# Designing a minibinder for the ribonuclease P protein

The target was the protein component of ribonuclease P from Actinomycetes.

Target sequence: MLPRTARLHESTDFRRVTRAGVRAGRPTLVVHAVLGADPQSRVGFVVSKAVGGAVVRNRVKRRLRHLVAAELSRTGTADADVPRDVVVRALPASSTSPERLGDDLASAWSQAMHRSSPGRTRTSR

Starting binder sequence: MSFDEQMIEIIEAMLDDAEYAGLPSKLKRILRNMLSEVKSGSLTEKDFERYMSLIEEELSKSEVDEEEEEDFKDLMKDLRKVAKKKFKKLQ

Modelled complex:
């Protein structure tokens, strides 16, 4: 599970990451990422009412939390020295095609981390 | 899907959310008791309102972050909506 110290909490942080971050979109979700100021990467989730009712939105958010926890564990060796603030936004297809969430998150996450890496050429900025 | 089935689904989502957010064991027990009464067909409107009051009280005492509280409150709102329809039809 995602510890409290690895969560974005403030609305100003959500806006900052969404507006200033690199963006990687897939059919079921979008990942936004910026270099973080905190030594621990932090992740927030946005699931709007367009995704579905409260039960559906809760299920999607919980699935995304599990998937992100796995990503943080897997990438913690190579990219752990460079923290990010990340927002994961669910799109309406996240509820109608939930079987795609795993692959979509892994792909979008990888792309967002690559594009937000410090010292990269300007291809991803 | 019956009103009872809808209520069961929402209460189960609330239990899952409470476990993730680390909400007090007392709140989870209240949810389990309400769930049992819906499943057995014994939940009255008076008991429902009592359960919801108890849940609100326990939530207000908890140290849950704003995001987790909003998720839980969205589920409570939907539960009240379905319960209103259930108990109106029983009149």

All structures and binding effects below were computed rather than measured, and would need confirming by experiment.

## 1. Glu68→Lys and Leu75→Asn

On binder helix 4, Glu68 formed a salt bridge with target Arg7, and Leu75 lay against target Ala54, Val55 and Asn58. With both replacements, the target was predicted to find this mutant a far looser partner than the starting design, which remained the incumbent.

No reliable pose emerged. Lysine might have repelled the arginine, and asparagine would have put a polar amide on a largely hydrophobic patch.

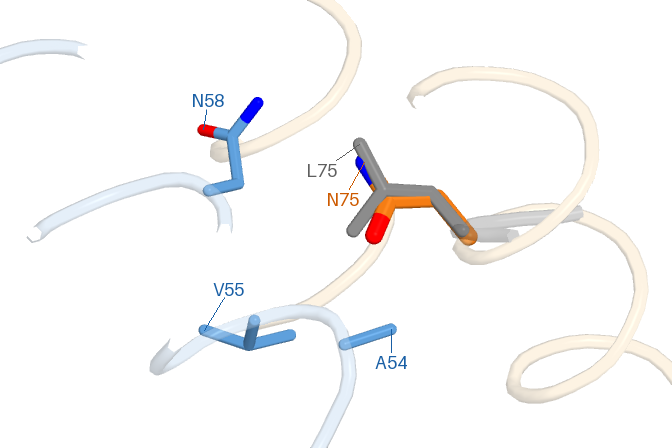
Leu75→Asn laid onto the earlier pose, with the old side chain gray, the new one orange, and target Ala54, Val55 and Asn58 blue. Here and below, any dashes link polar atoms that lie close in one sampled model; the text counts only contacts that most of the models share.

## 2. Asp74→Glu and Asp78→Leu

Binder Asp74 paired with target Arg57, while binder Asp78 touched target Ala54 and hydrogen-bonded to its backbone. Under these replacements, predicted binding was far worse, and the incumbent stayed.

The mutant could not be placed with confidence. Glutamate kept the charge at a longer reach, but a leucine side chain could not supply the hydrogen bond, one plausible cost.

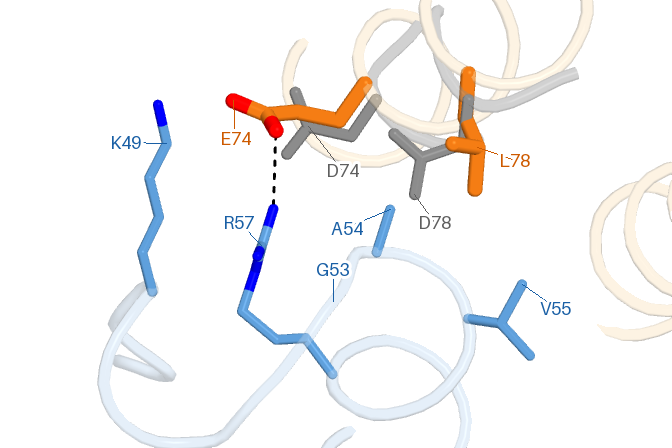
Asp74→Glu and Asp78→Leu with target Lys49, Ala54, Val55 and Arg57.

## 3. Glu9→Lys and Ala13→Val

On binder helix 1, Glu9 and Ala13 rested on target Val55, and the glutamate also paired with target Arg59. Modelled binding under these replacements was severely impaired, so neither was kept.

The binding geometry was uncertain. Reversing a charge beside arginine could have caused repulsion, and the branched valine could have crowded the interface.

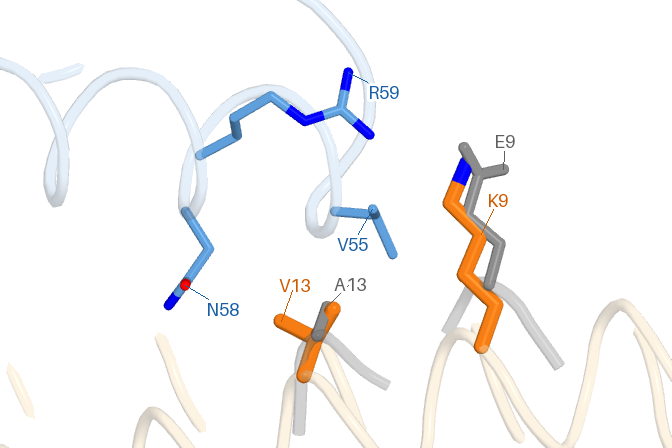
Glu9→Lys and Ala13→Val with target Val55, Asn58 and Arg59.

## 4. Glu67→Trp and Asp74→Thr

Binder Glu67 only grazed target Leu8, Phe45 and Arg65, whereas binder Asp74 held its salt bridge to target Arg57. The computed result was much weaker binding, and the mutant was dropped.

There was no dependable pose to inspect. Both replacements removed negative charge facing a basic surface, which may have mattered alongside tryptophan's bulk.

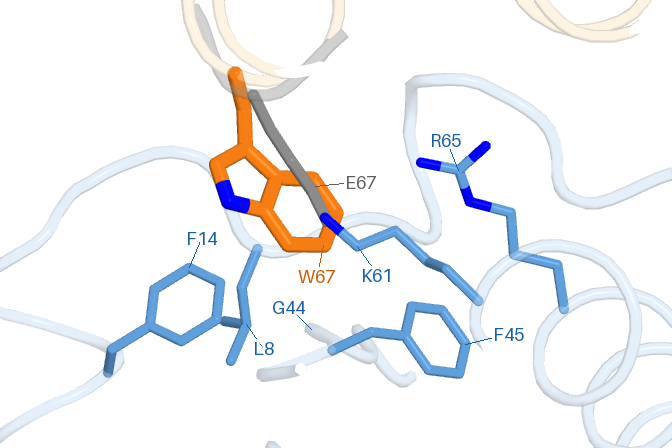
Glu67→Trp laid onto the earlier pose, with target Leu8, Phe45, Lys61 and Arg65.

## 5. Ala13→Val and Glu68→Gln

Binder Ala13 sat against target Val55, and binder Glu68 paired with target Arg7. The binder with these replacements was a weaker predicted hit than the incumbent and was set aside.

Its placement was unresolved. Valine again raised the possibility of crowding, although neutral glutamine would also have given up a salt bridge.

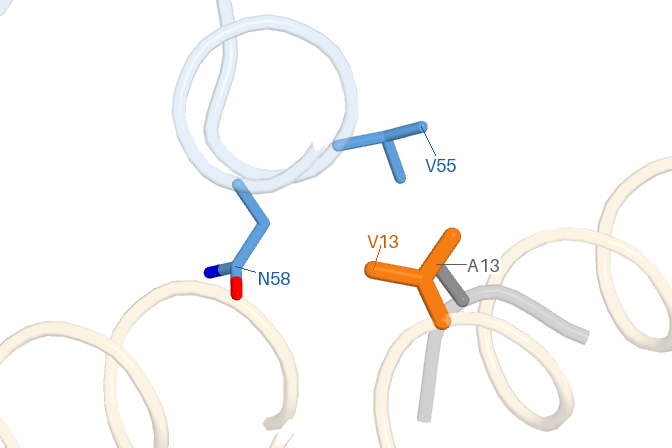
Ala13→Val with target Val55 and Asn58.

## 6. Asp16→Tyr and Leu75→Trp

Binder Asp16 met target Arg62 through packing and a backbone hydrogen bond, and binder Leu75 covered target Ala54, Val55 and Asn58. The prediction for this pair was greatly weakened binding relative to the incumbent, which stood.

No convincing complex formed in the model. The large rings may not have fitted, and tyrosine also removed an acid near arginine.

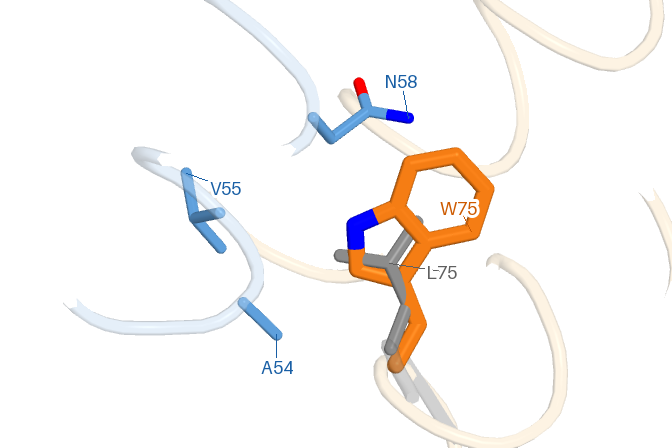
Leu75→Trp laid onto the earlier pose, with target Ala54, Val55 and Asn58.

## 7. Glu9→Gln and Leu75→Phe

Binder Glu9 engaged target Val55 and Arg59, while binder Leu75 occupied the patch around target Ala54. With these replacements, the target was expected to find the binder an essentially unchanged partner, and the incumbent was retained.

Binder Gln9 lost the salt bridge and only brushed target Val55, while binder Phe75 kept leucine's contacts. The patch apparently accepted a phenyl ring, and the salt bridge was either dispensable or its loss was offset.

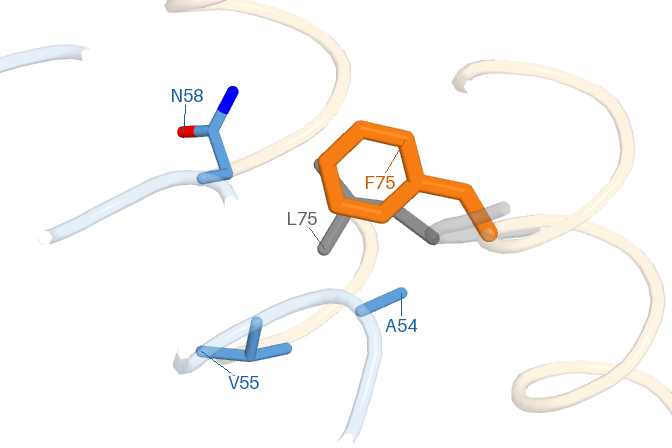
Leu75→Phe with target Ala54, Val55 and Asn58.

## 8. Ile10→Leu and Ala13→Val

Binder Ile10 and Ala13 both leaned on target Val55. Under these replacements, computed binding was worse, and neither was carried forward.

No trustworthy pose was available. Both positions stayed hydrophobic, suggesting a problem of shape, or perhaps valine's lower preference for helices.

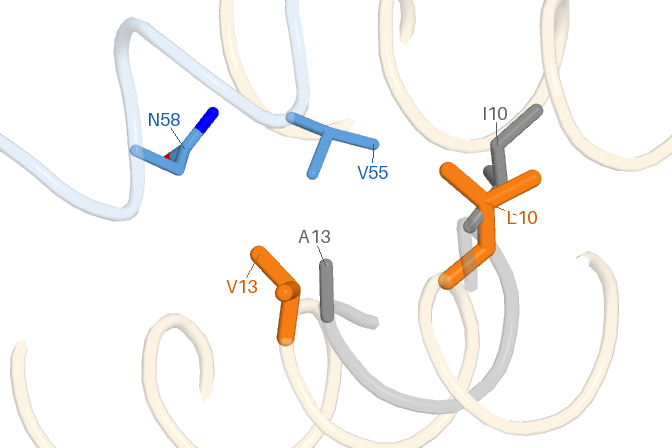
Ile10→Leu and Ala13→Val with target Val55 and Asn58.

## 9. Asp65→Glu and Glu68→Asp

Binder Asp65, in a loop, touched and hydrogen-bonded to target His9; like binder Glu68, it also paired with target Arg7. Predicted binding under this exchange of acids was roughly preserved, leaving the incumbent in place.

Binder Asp68 kept its salt bridge, while binder Glu65 retained only packing against target His9. This region seemed tolerant of changes in side-chain length.

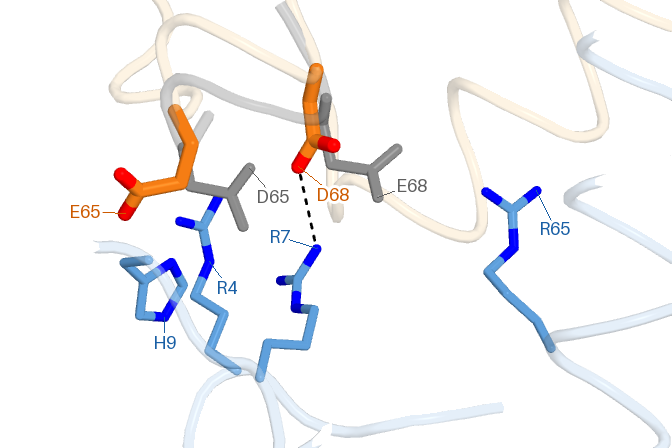
Asp65→Glu and Glu68→Asp with target Arg4, Arg7, His9 and Arg65.

## 10. Asp16→Glu and Glu68→His

Binder Asp16 lay against target Arg62, with a backbone hydrogen bond, and binder Glu68 paired with target Arg7. The computation gave practically unaltered binding, so the mutant was not adopted.

Binder Glu16 still packed against target Arg62 but traded the hydrogen bond for a salt bridge. Binder His68 merely skimmed target Arg65. The new ion pair may have balanced the lost one, or neither mattered much.

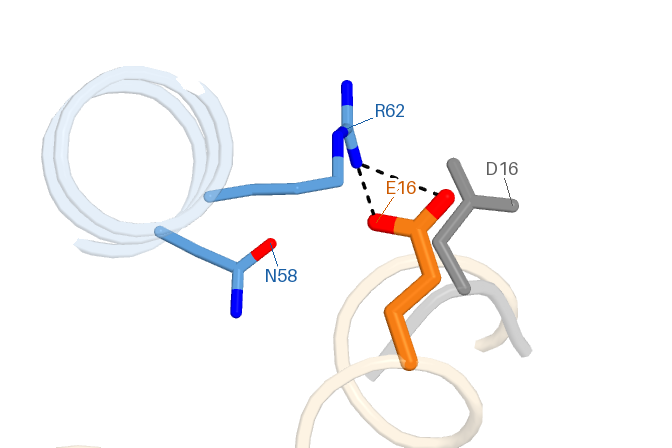
Asp16→Glu with target Asn58 and Arg62.

## 11. Ala13→Val and Asp16→Asn

Binder Ala13 contacted target Val55, and binder Asp16 contacted target Arg62. This mutant was a weaker hit than the incumbent in the prediction and was discarded.

Its pose was doubtful. Every mutant carrying Ala13→Val had lost ground, suggesting limited room there, but that replacement was never tested alone. Here the lost negative charge could also have contributed.

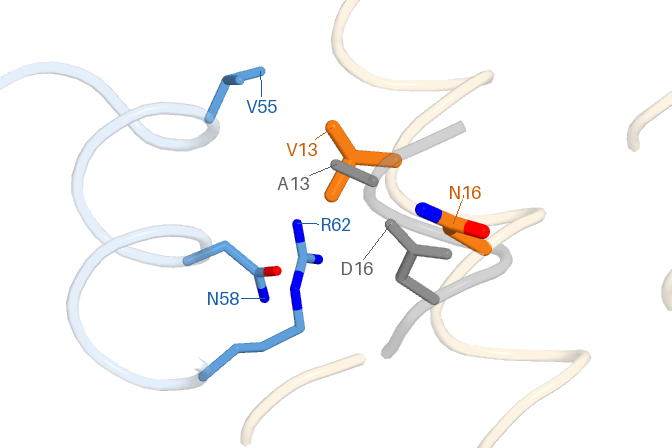
Ala13→Val and Asp16→Asn with target Val55, Asn58 and Arg62.

## 12. Tyr20→Trp and Leu75→Val

Binder Tyr20 nestled against target Met1, Arg7 and Arg65, and binder Leu75 against target Ala54, Val55 and Asn58. The computed call was weakened binding relative to the incumbent, still the starting design.

New contacts could not be assigned reliably. Valine may have been too short to cover leucine's patch, but this mutant could not separate that from the effect of tryptophan.

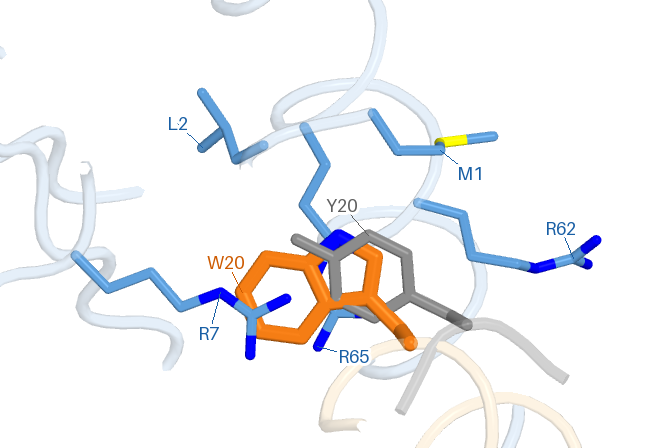
Tyr20→Trp with target Met1, Leu2, Arg7, Arg62 and Arg65.

## 13. Tyr20→Trp and Leu31→Val

Binder Tyr20 touched target Met1, Arg7 and Arg65, whereas Leu31, on binder helix 2, had no persistent target contact. With these replacements, the target was predicted to find the binder a far tighter partner, and this mutant became the incumbent.

Binder Trp20 settled against target Leu2, Arg7, Phe45 and Arg65, with a backbone hydrogen bond to Arg7. The pose shifted, and binder Asp17, Glu70 and Asp71 gained salt bridges to target Lys61, Lys49 and Arg57, respectively.

The broad indole ring plausibly suited the hydrophobic residues and arginine side chains around it, although a contribution from Leu31→Val could not be excluded. In hindsight, Leu75→Val looked the likelier liability in mutant 12.

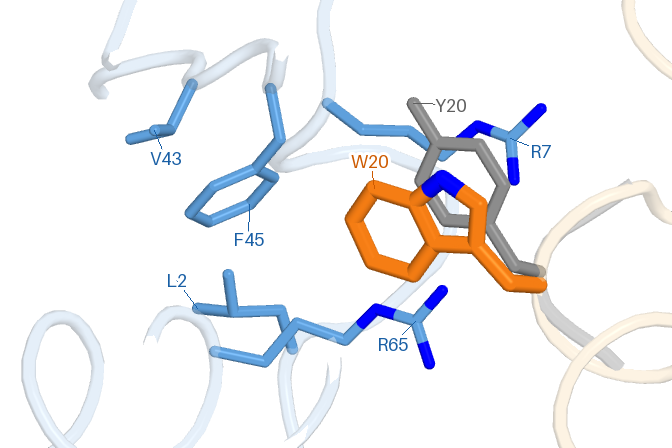
Tyr20→Trp, with the old binder laid onto the new pose, near target Leu2, Arg7, Phe45 and Arg65.

## 14. Ile10→Ala and Asp78→Glu

In the new incumbent, binder Ile10 pressed on target Val55, while binder Asp78 scarcely reached target Ala54 and Val55. Under these replacements, modelled binding was better, and both were kept.

Binder Glu78 hydrogen-bonded to the backbone of target Ala54 and Val55 and packed against the valine. Binder Ala10 hardly touched that valine, and binder Asp17 lost its salt bridge to target Lys61. Glutamate's extra methylene probably supplied the reach needed in the shifted pose, though alanine may also have helped.

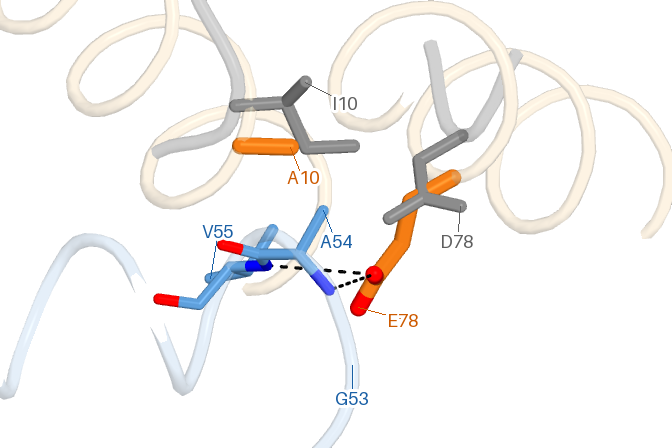
Ile10→Ala and Asp78→Glu with target Gly53, Ala54 and Val55.

## 15. Glu9→Arg and Glu78→Leu

Binder Glu9 touched target Val55 and paired with target Arg59, and binder Glu78 held the backbone of target Ala54 and Val55. Predicted binding under these replacements was greatly impaired, so mutant 14 remained the incumbent.

No clear pose resulted. Charge repulsion and lost hydrogen bonds were both plausible causes, echoing mutants 3 and 2, respectively.

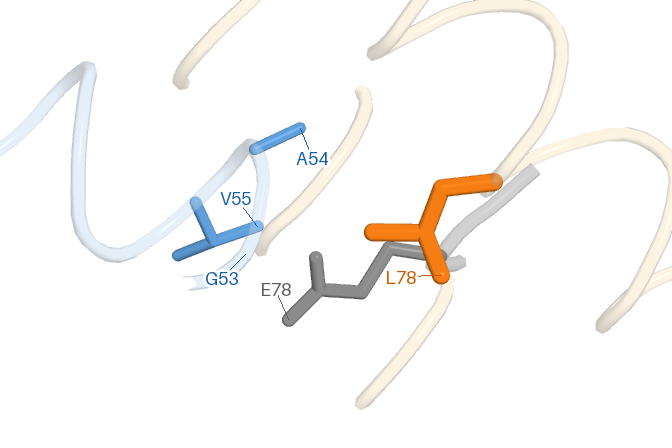
Glu78→Leu with target Gly53, Ala54 and Val55.

## 16. Asp17→Gln and Asp65→Glu

Binder Asp17 now only brushed target Asn58, and binder Asp65 had no lasting target contact. Tighter binding was computed for this mutant, which became the incumbent.

Binder Gln17 hydrogen-bonded to target Lys61, while binder Glu65 formed a salt bridge with target Arg4 and a hydrogen bond with target His9. The longer side chains seemingly reached partners that the aspartates missed. Asp65→Glu had also appeared in mutant 9 without a net gain, so any benefit may have depended on the pose or the accompanying replacement.

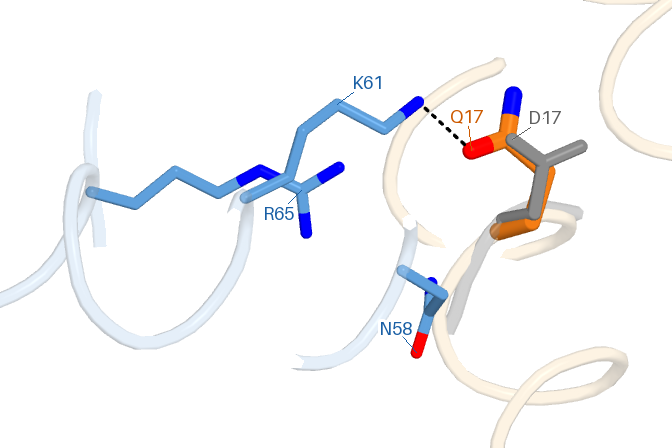
Asp17→Gln with target Asn58, Lys61 and Arg65.

## 17. Ala13→Gly and Gln17→His

Binder Ala13 now rested on target Asn58, and binder Gln17 hydrogen-bonded to target Lys61. The binder with these replacements was a far weaker predicted hit than the incumbent and was rejected.

Binder Gly13 made only glancing contact with target Asn58 and Arg62, as did binder His17 with target Asn58 and Arg65. Binder Glu78 gained packing against target Gly53 and Ala54. The lost methyl contact, the lost hydrogen bond and glycine's tendency to destabilize helices could each have outweighed that gain.

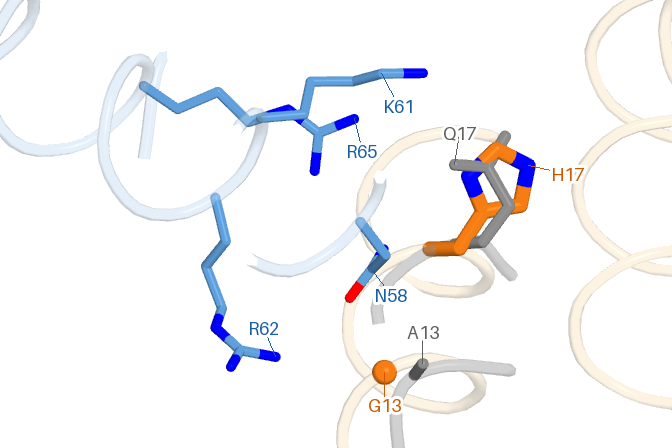
Ala13→Gly and Gln17→His with target Asn58, Lys61, Arg62 and Arg65.

## What this target wanted from a binder

The best design was mutant 16, predicted to bind far better than the start and with a confidently modelled interface. It carried Ile10→Ala, Asp17→Gln, Tyr20→Trp, Leu31→Val, Asp65→Glu and Asp78→Glu.

Final binder sequence: MSFDEQMIEAIEAMLDQAEWAGLPSKLKRIVRNMLSEVKSGSLTEKDFERYMSLIEEELSKSEVEEEEEEDFKDLMKELRKVAKKKFKKLQ

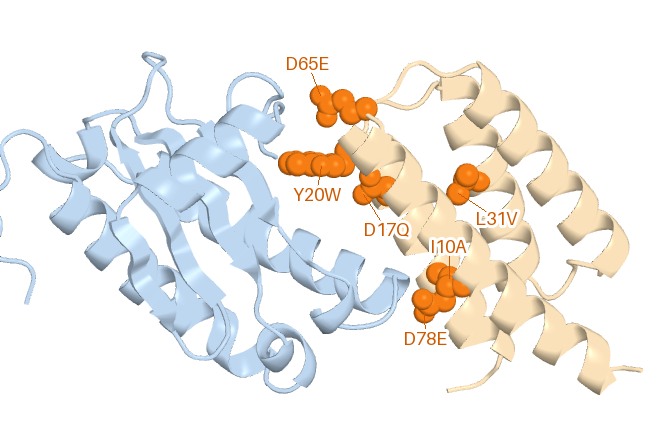
The final complex, with the target pale blue, the binder pale orange and side chains differing from the start as orange spheres.

Because replacements came in pairs, preferences at single positions remained inferences. Overall, the predictions favored an acidic, polar face against this basic site. Binder Glu9 paired with target Arg59, binder Asp16 with target Arg65, binder Asp71 with target Lys61, and binder Asp74 with target Lys49 and Arg57. Reach also seemed useful: binder Gln17 extended to target Lys61, binder Glu65 to target Arg4 and His9, and binder Glu78 to the backbone of target Ala54 and Val55.

For packing, the predictions favored tryptophan at binder position 20, against target Leu2, Arg7, Phe45 and Arg65, and a small alanine at binder position 13, against target Asn58. Leucine at binder position 75 suited target Ala54 and Val55, with phenylalanine apparently tolerated.

The binder choices to avoid, judging by the mutants with weaker predicted binding, were positive charge at position 9, lysine at 68, valine or glycine at 13, leucine at 78, and asparagine, valine or tryptophan at 75. Mutants that altered binder Asp74, or put a large aromatic at binder position 16 or 67, also fared poorly in the predictions.